Designing a minibinder against the molybdopterin synthase catalytic subunit

The target was the molybdopterin synthase catalytic subunit from Gammaproteobacteria.

Target sequence: MEIQLSETPFDPYALLRDFEREPDHLRAHFGAASLFIGTMRDFNEGEAVESLWLEHYPRMTEHELQRIAQEVQQSAPFKRGLIVHRVGHIVPGETIVLIGTWSCHRAEAITATSRMIEALKHRAPFWKKEQRGTKSHWVESNTSGSGINVASKPVKT

Starting binder sequence: SELERLKRSLDRLDEEIRNADVEEARRRVNEWIEENEGAMDRLSEEDLERMFGFFLEFWPRVWRRKR

Predicted structure:
Amino acid sequence: MEIQLSETPFDPYALLRDFEREPDHLRAHFGAASLFIGTMRDFNEGEAVESLWLEHYPRMTEHELQRIAQEVQQSAPFKRGLIVHRVGHIVPGETIVLIGTWSCHRAEAITATSRMIEALKHRAPFWKKEQRGTKSHWVESNTSGSGINVASKPVKT
Amino acid sequence: SELERLKRSLDRLDEEIRNADVEEARRRVNEWIEENEGAMDRLSEEDLERMFGFFLEFWPRVWRRKR
Repeated sequence: MEIQLSETPFDPYALLRDFEREPDHLRAHFGAASLFIGTMRDFNEGEAVESLWLEHYPRMTEHELQRIAQEVQQSAPFKRGLIVHRVGHIVPGETIVLIGTWSCHRAEAITATSRMIEALKHRAPFWKKEQRGTKSHWVESNTSGSGINVASKPVKT
Repeated sequence: SELERLKRSLDRLDEEIRNADVEEARRRVNEWIEENEGAMDRLSEEDLERMFGFFLEFWPRVWRRKR
């Protein structure tokens, strides 16, 4: 399992290509890859969003991401995995997260990626600040479209 | 022990921010981390794992405050 936190923009397709070219990536042993790319939208709650600031404590974030990966591995075993998460200043269109899982069969890969996405949303210890025009505010909850507060990120006012 | 002191300190923080807005909670949590980073660096690897576990159980409760 590889976990990276990036303070600068990254190209998820280049990272995937490089990851799959590593000696530890035994391509002939895998029958499935499941990939998720999350990107920053230019709106939230019907308003334009010009930028996002993700603030975190690096040691805690790294620890929680490792714990998430271990828990998912036990419930949906995958052979190889990658998480790259953006932090710091993010602008619309940039990639926020890349998740990849590789397994023998599609069920494990799809399930593992899905569970990692949900766990990141609930548990990743981020403070999130949005810039909307001349105003900025710390996000008080992560609205996932369900109305249930499941955020592990800063709540906005 | 130092682990037990850190745990009690985290529990006190949890109570102090129960009714805080997000900006105050962020400030208090970041202050707690800054004040206790040195103590956490002195923990054994096993105790540090346990301390991170306590912090990550605490983290969801930061967001229990209604909007």

Every structure and every effect on binding described here was predicted by computation rather than measured.

The first step was W59N, and predicted recognition of the target was about equal to that of the starting design. The binder's tryptophan had rested against target P125, F126 and W127, whereas asparagine found no lasting partner. The binder shifted and its L56 and W63 reached target P125, which may have compensated. The starting design remained the template, the best design so far and the basis for the next substitution.

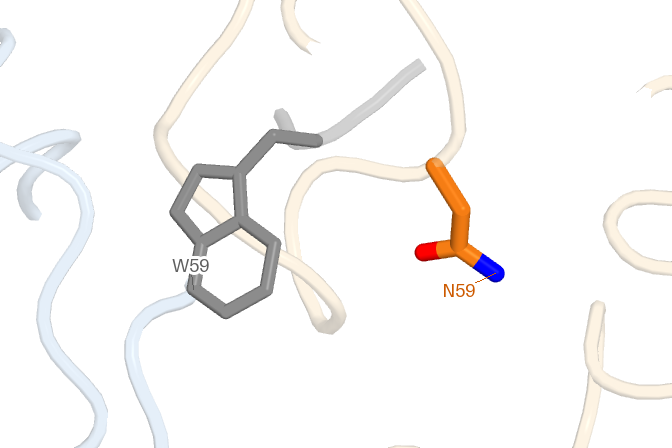
W59N, with the old binder laid onto the new pose, the old side chain gray and the new one orange; target residues, blue in the close-ups, are too distant to be drawn here. These views use one predicted model apiece and draw its polar contacts as dashes; some don't hold up in repeat predictions, and the text doesn't count them.

The L56K/W63D pair compromised predicted affinity. In the binder's third helix, lysine gave up leucine's contact with target M60 and brought a positive charge near target R123. Aspartate lost tryptophan's contact with target W127 and only grazed E140. Either charge repulsion or lost hydrophobic contact could have been responsible.

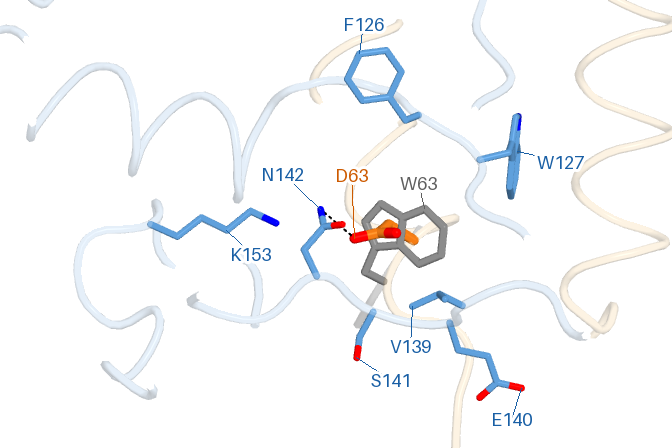
W63D, with target residues including F126, W127, E140 and N142.

I'd call the next step, R67Q, neutral for predicted binding. Neither side chain at the binder's C-terminus held a stable contact with the target, so there was probably little to lose. The template was unchanged.

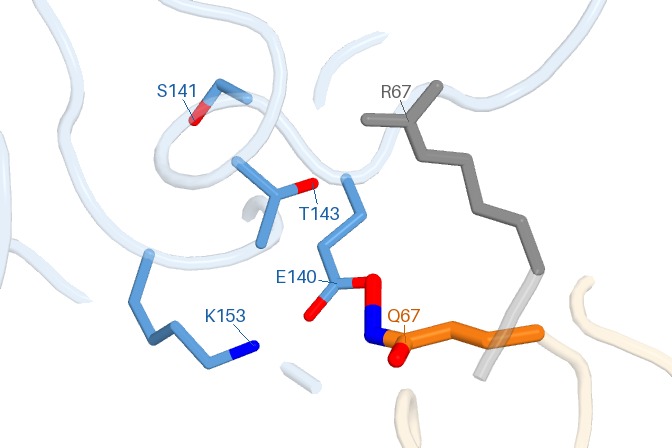
R67Q, with target E140, S141, T143 and K153.

P60Q/W63D appeared to improve modelled binding greatly and became the template. Binder P60 had made no consistent contact, while glutamine brushed target E64, H122 and R123. Aspartate traded tryptophan's packing for a hydrogen bond to the backbone of target N142, and binder N30 gained one to target Y57. Proline lacks the amide hydrogen that a helix needs, so removing it may have steadied the third helix. W63D had now featured in both a loss and a gain, but neither substitution was tested alone.

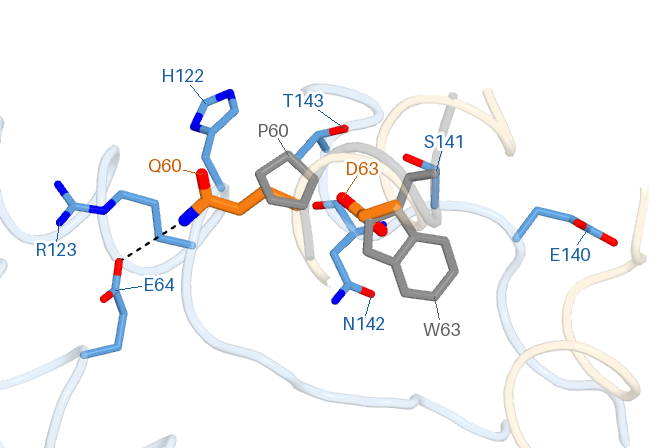
P60Q/W63D, with target residues including E64, H122, R123 and N142.

In the E23Q/N30F variant, predicted recognition was about the same as in the template, which was retained. In the binder's second helix, glutamine lost glutamate's contact with target W138. Phenylalanine replaced asparagine's hydrogen bonds to target E55 and Y57 with packing against E55, H56 and W127. The pose moved, and the new packing perhaps offset the losses.

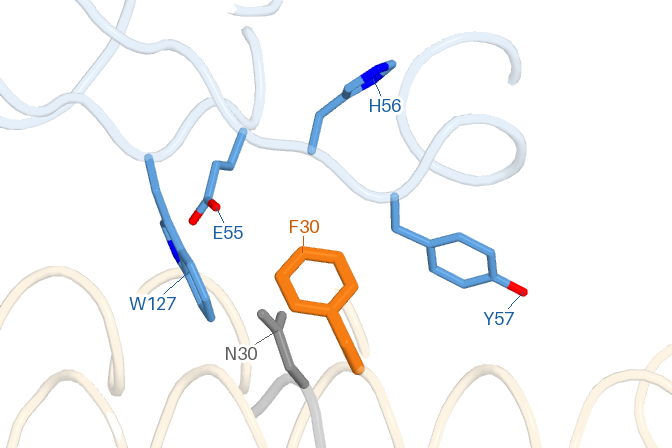
N30F, with target E55, H56, Y57 and W127.

The F55A substitution severely compromised predicted affinity. The binder's phenylalanine had lain against target Y57 and M60, and alanine could only just reach M60. Binder V29, I33 and M40 also lost contacts with this pair, suggesting that the ring supported a hydrophobic cluster shared by the second and third helices.

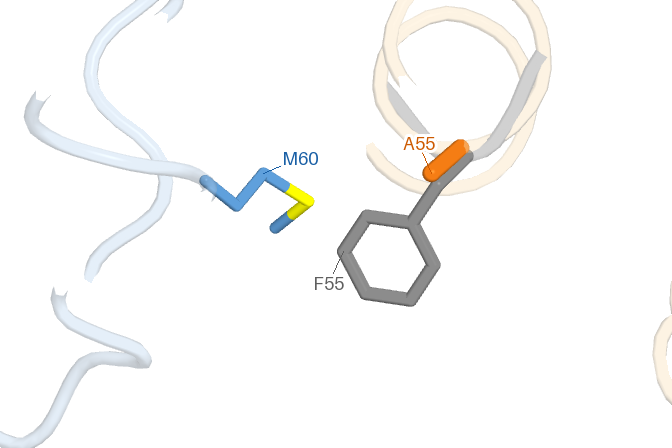
F55A near target M60, with the old binder laid onto the new pose.

I'd call N30I a heavy loser for predicted binding. Isoleucine could not form asparagine's hydrogen bonds to target E55 and Y57, and it hardly met E55. The binder moved, and its V22 and V29 left target W127. New salt bridges elsewhere evidently did not make up for this. Unlike the earlier phenylalanine, isoleucine offered little packing in exchange for the polar contacts.

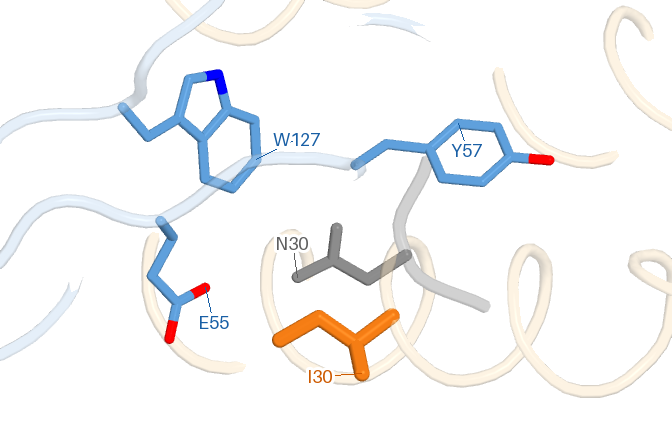
N30I, with target E55, Y57 and W127.

V22L/F52T appeared to impair modelled binding badly. Binder V22 had nestled against target W127, W138 and E140, but the longer leucine kept only a faint contact with E140. Threonine at binder position 52 retained target M60 and H63 but lost R59. Both sites lost packing, so the cost could not be assigned to one.

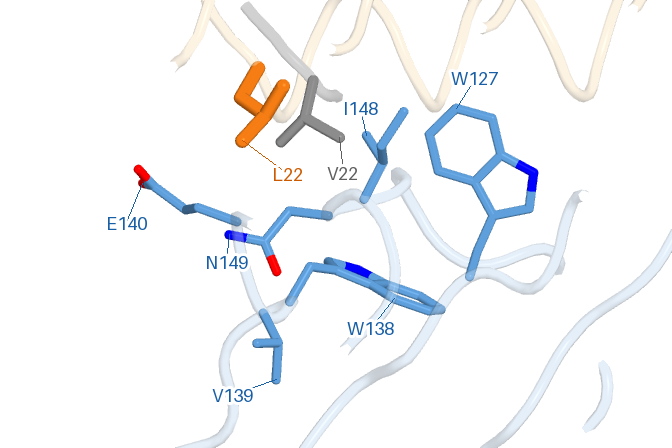
V22L, with target residues including W127, W138 and E140.

In the E49V/V62D variant, predicted recognition was far poorer than in the template. Binder E49 had contacted target H63, and binder V62 had skimmed target W127. The variant could not be placed reliably on the target, so there were no new contacts to explain the result. Both valine and aspartate are modest helix formers, which might have contributed.

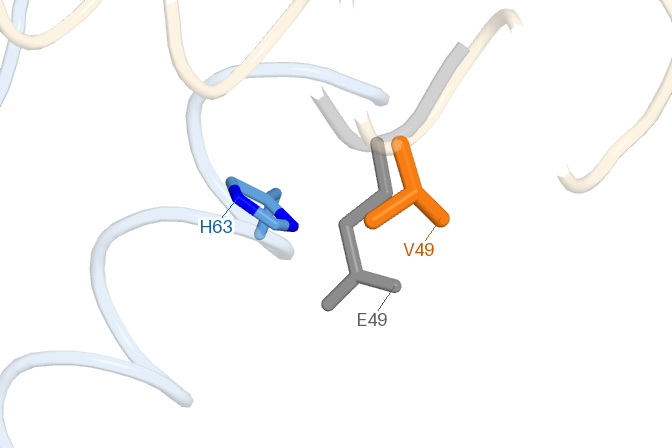
E49V, with target H63.

The D41Q/E49K pair reduced predicted affinity. Neutral glutamine removed the salt bridge between binder D41 and target R59, and lysine made only a marginal contact with target H63, where glutamate had rested. Together they made the binder more positive beside an arginine-bearing target helix, a plausible reason for the decline.

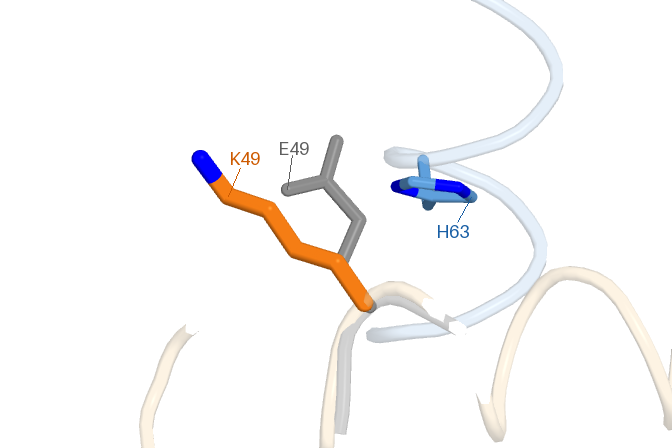
E49K, with target H63.

I'd call G53T/D63R a winner for predicted binding, and it became the template. Threonine lightly touched target H63 and R67, where glycine had made no regular contact. Arginine exchanged aspartate's hydrogen bond to the target N142 backbone for bonds to the backbone of F126, V139 and E140, while lying against W127. Its long chain and hydrogen-donating tip suit an aromatic surface bordered by carbonyls, although its share of the gain was not isolated.

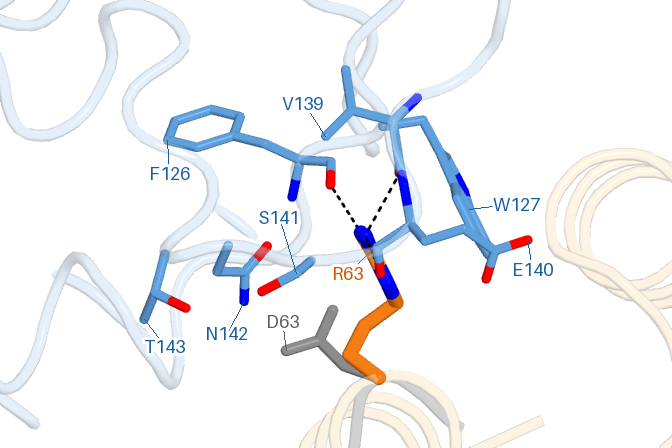
D63R, with target residues including F126, W127, V139 and E140.

N30D/E57Y appeared to weaken modelled binding sharply. Aspartate at binder position 30 kept the hydrogen bond to target Y57 but lost the one to E55. Unlike asparagine, a charged aspartate cannot donate a hydrogen bond and would repel that glutamate. Neither residue at binder position 57 engaged the target steadily, so N30D was the likelier, though unproven, cause.

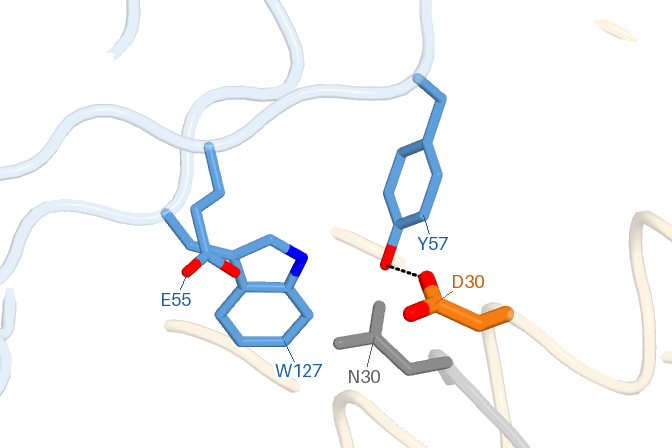
N30D, with target E55, Y57 and W127.

In the I33A/L56F variant, predicted recognition fell far below that of the template. Alanine kept isoleucine's contact with target Y57 but no longer reached M60. Phenylalanine met target M60, E64 and P125, as leucine had, yet binder Q60 lost a hydrogen bond to target E64 and binder R63 lost its bond to the F126 backbone. A gap at one site or crowding at the other could have explained this.

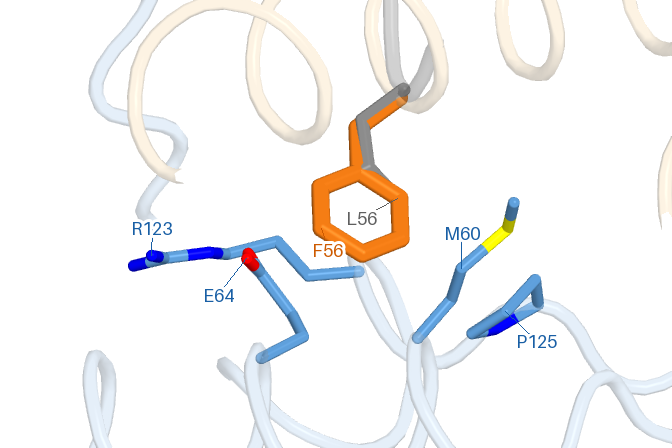
L56F near target M60, E64, R123 and P125, with the old binder laid onto the new pose.

The R26A/I33V pair drastically lowered predicted affinity, leaving no trustworthy bound arrangement. Binder R26 had formed a salt bridge with target E55 while lying along W127 and W138, and alanine could serve neither role. That seemed the larger chemical loss, but shortening binder I33, which had contacted target Y57 and M60, may also have mattered.

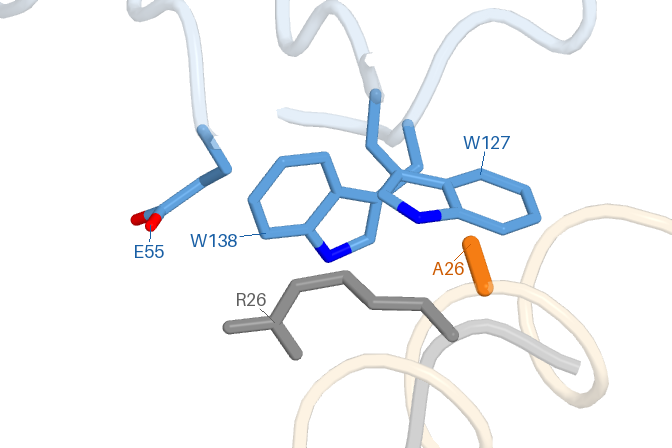
R26A, with target E55, W127 and W138.

I'd call L56V a winner for predicted binding, and it was carried forward as the template. Valine kept contact with target M60 and E64 while giving up P125. Nearby, binder T53 gained a hydrogen bond to target H63, and binder E57 a salt bridge to target R67. The smaller side chain may have let the helix settle more favorably, consistent with the poorer results for variants carrying lysine or phenylalanine here.

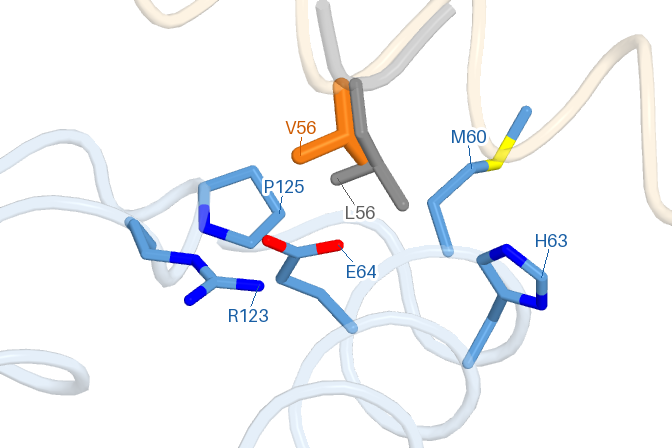
L56V, with target M60, H63, E64, R123 and P125.

F52Y/R67Q appeared to leave modelled binding essentially unchanged and was not adopted. Tyrosine preserved phenylalanine's packing against target R59, M60 and H63 and added a hydrogen bond to R59. The binder's terminal residue merely moved its glancing contact from target E140 to S141 and T143. An extra hydrogen bond need not help, since polar groups give up bonds to water to form it.

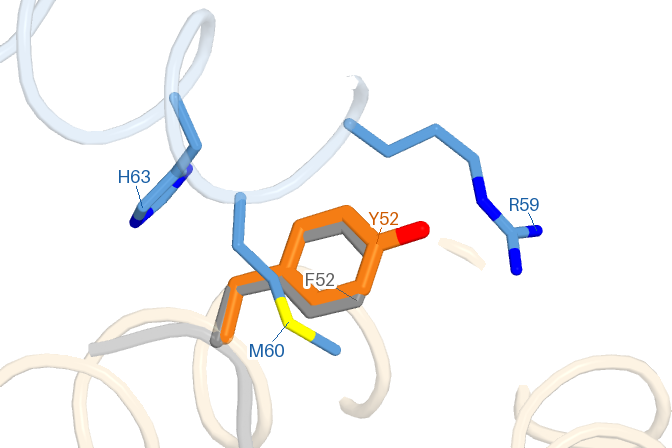
F52Y, with target R59, M60 and H63.

In the V29S variant, predicted recognition was poorer than in the template. The binder's valine had leaned on target W127, which the small, polar serine scarcely reached. Binder N30 and F55 also lost their hold on target Y57, so valine probably helped position its neighbors as well.

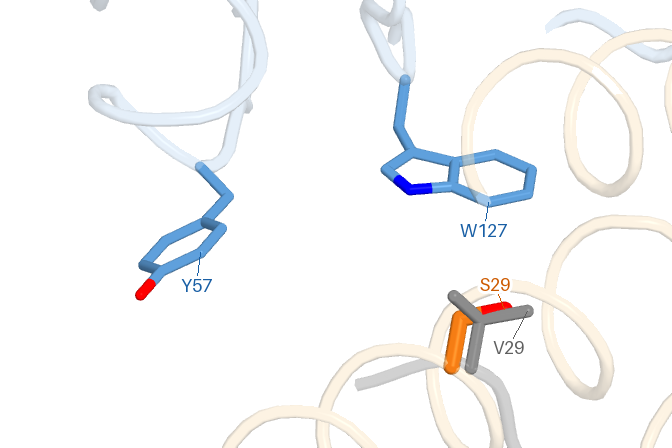
V29S, with target Y57 and W127.

The N30H substitution compromised predicted affinity. Histidine reproduced asparagine's hydrogen bonds to target E55 and Y57 and its packing against Y57, so the contacts did not explain the decline.

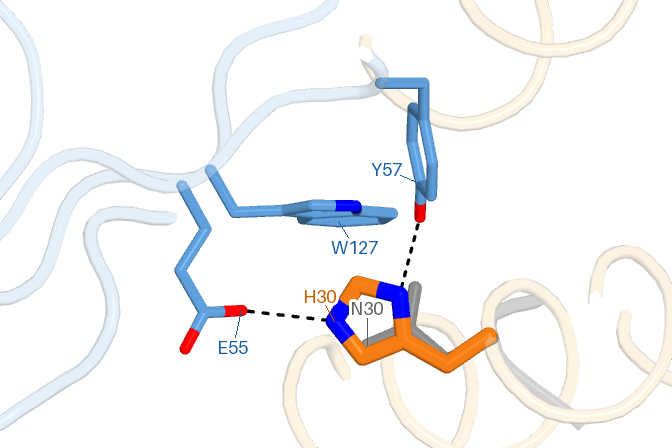
N30H, with target E55, Y57 and W127.

I'd call V22I a serious loser for predicted binding. Isoleucine touched target W127, W138 and E140 just as valine had, but binder N30 lost target Y57 and binder M40 lost target M60. With the earlier leucine variant, this suggested a snug site where even one added carbon could disturb contacts further along the helix.

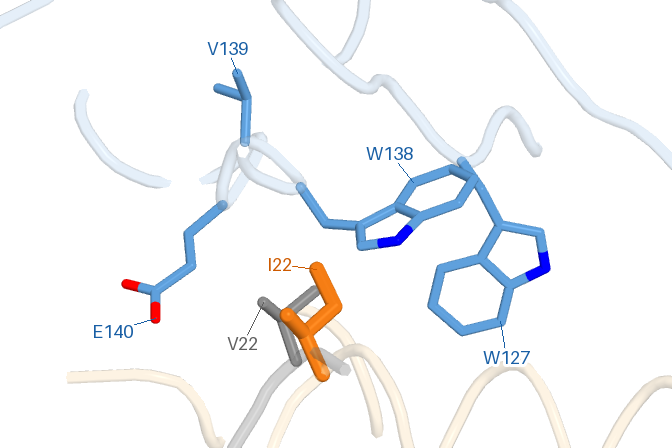
V22I, with target W127, W138, V139 and E140.

The best design overall was the template established by L56V. It differed from the start by G53T/L56V/P60Q/W63R, was predicted to bind far better, and had a confidently modelled interface.

Final binder sequence: SELERLKRSLDRLDEEIRNADVEEARRRVNEWIEENEGAMDRLSEEDLERMFTFFVEFWQRVRRRKR

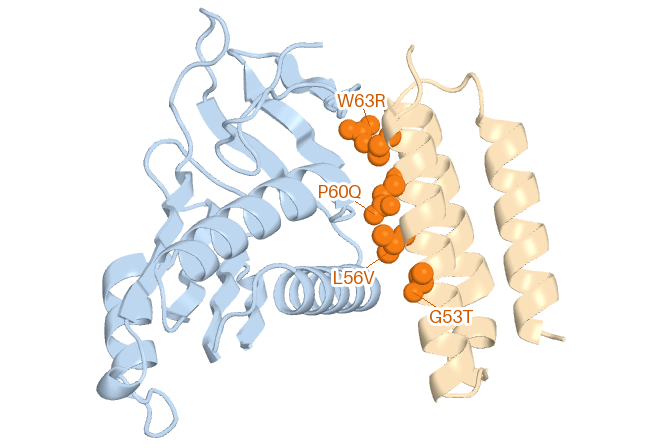
The final complex, with the target pale blue, the binder pale orange and the side chains that differ from the start shown as orange spheres.

Taken together, the predictions favored a binder that covered two patches of the target. Around target W127 and W138, they favored valine at binder positions 22 and 29, with R26 lying along the rings and pairing with target E55. Binder N30 linked target E55 and Y57, and no replacement improved on it. Around target Y57 and M60, the favored side chains were hydrophobic: binder I33, an aromatic ring at 52, phenylalanine at 55 and a compact valine at 56.

At the edges, the best model used polar partners. Binder D41 and E57 paired with target R59 and R67, T53 bonded to target H63, Q60 to target E64 and the R123 backbone, and R63 to the backbone of target V139 and E140. Binder W59 covered the target loop around P125, although asparagine was tolerated there in the starting design, and the binder's C-terminal residue mattered little. The predictions argued against enlarging binder position 22 or trimming 29 and 55. Less directly, from paired substitutions, they argued against removing R26, keeping proline at binder position 60, and placing like charges beside target E55 or R123.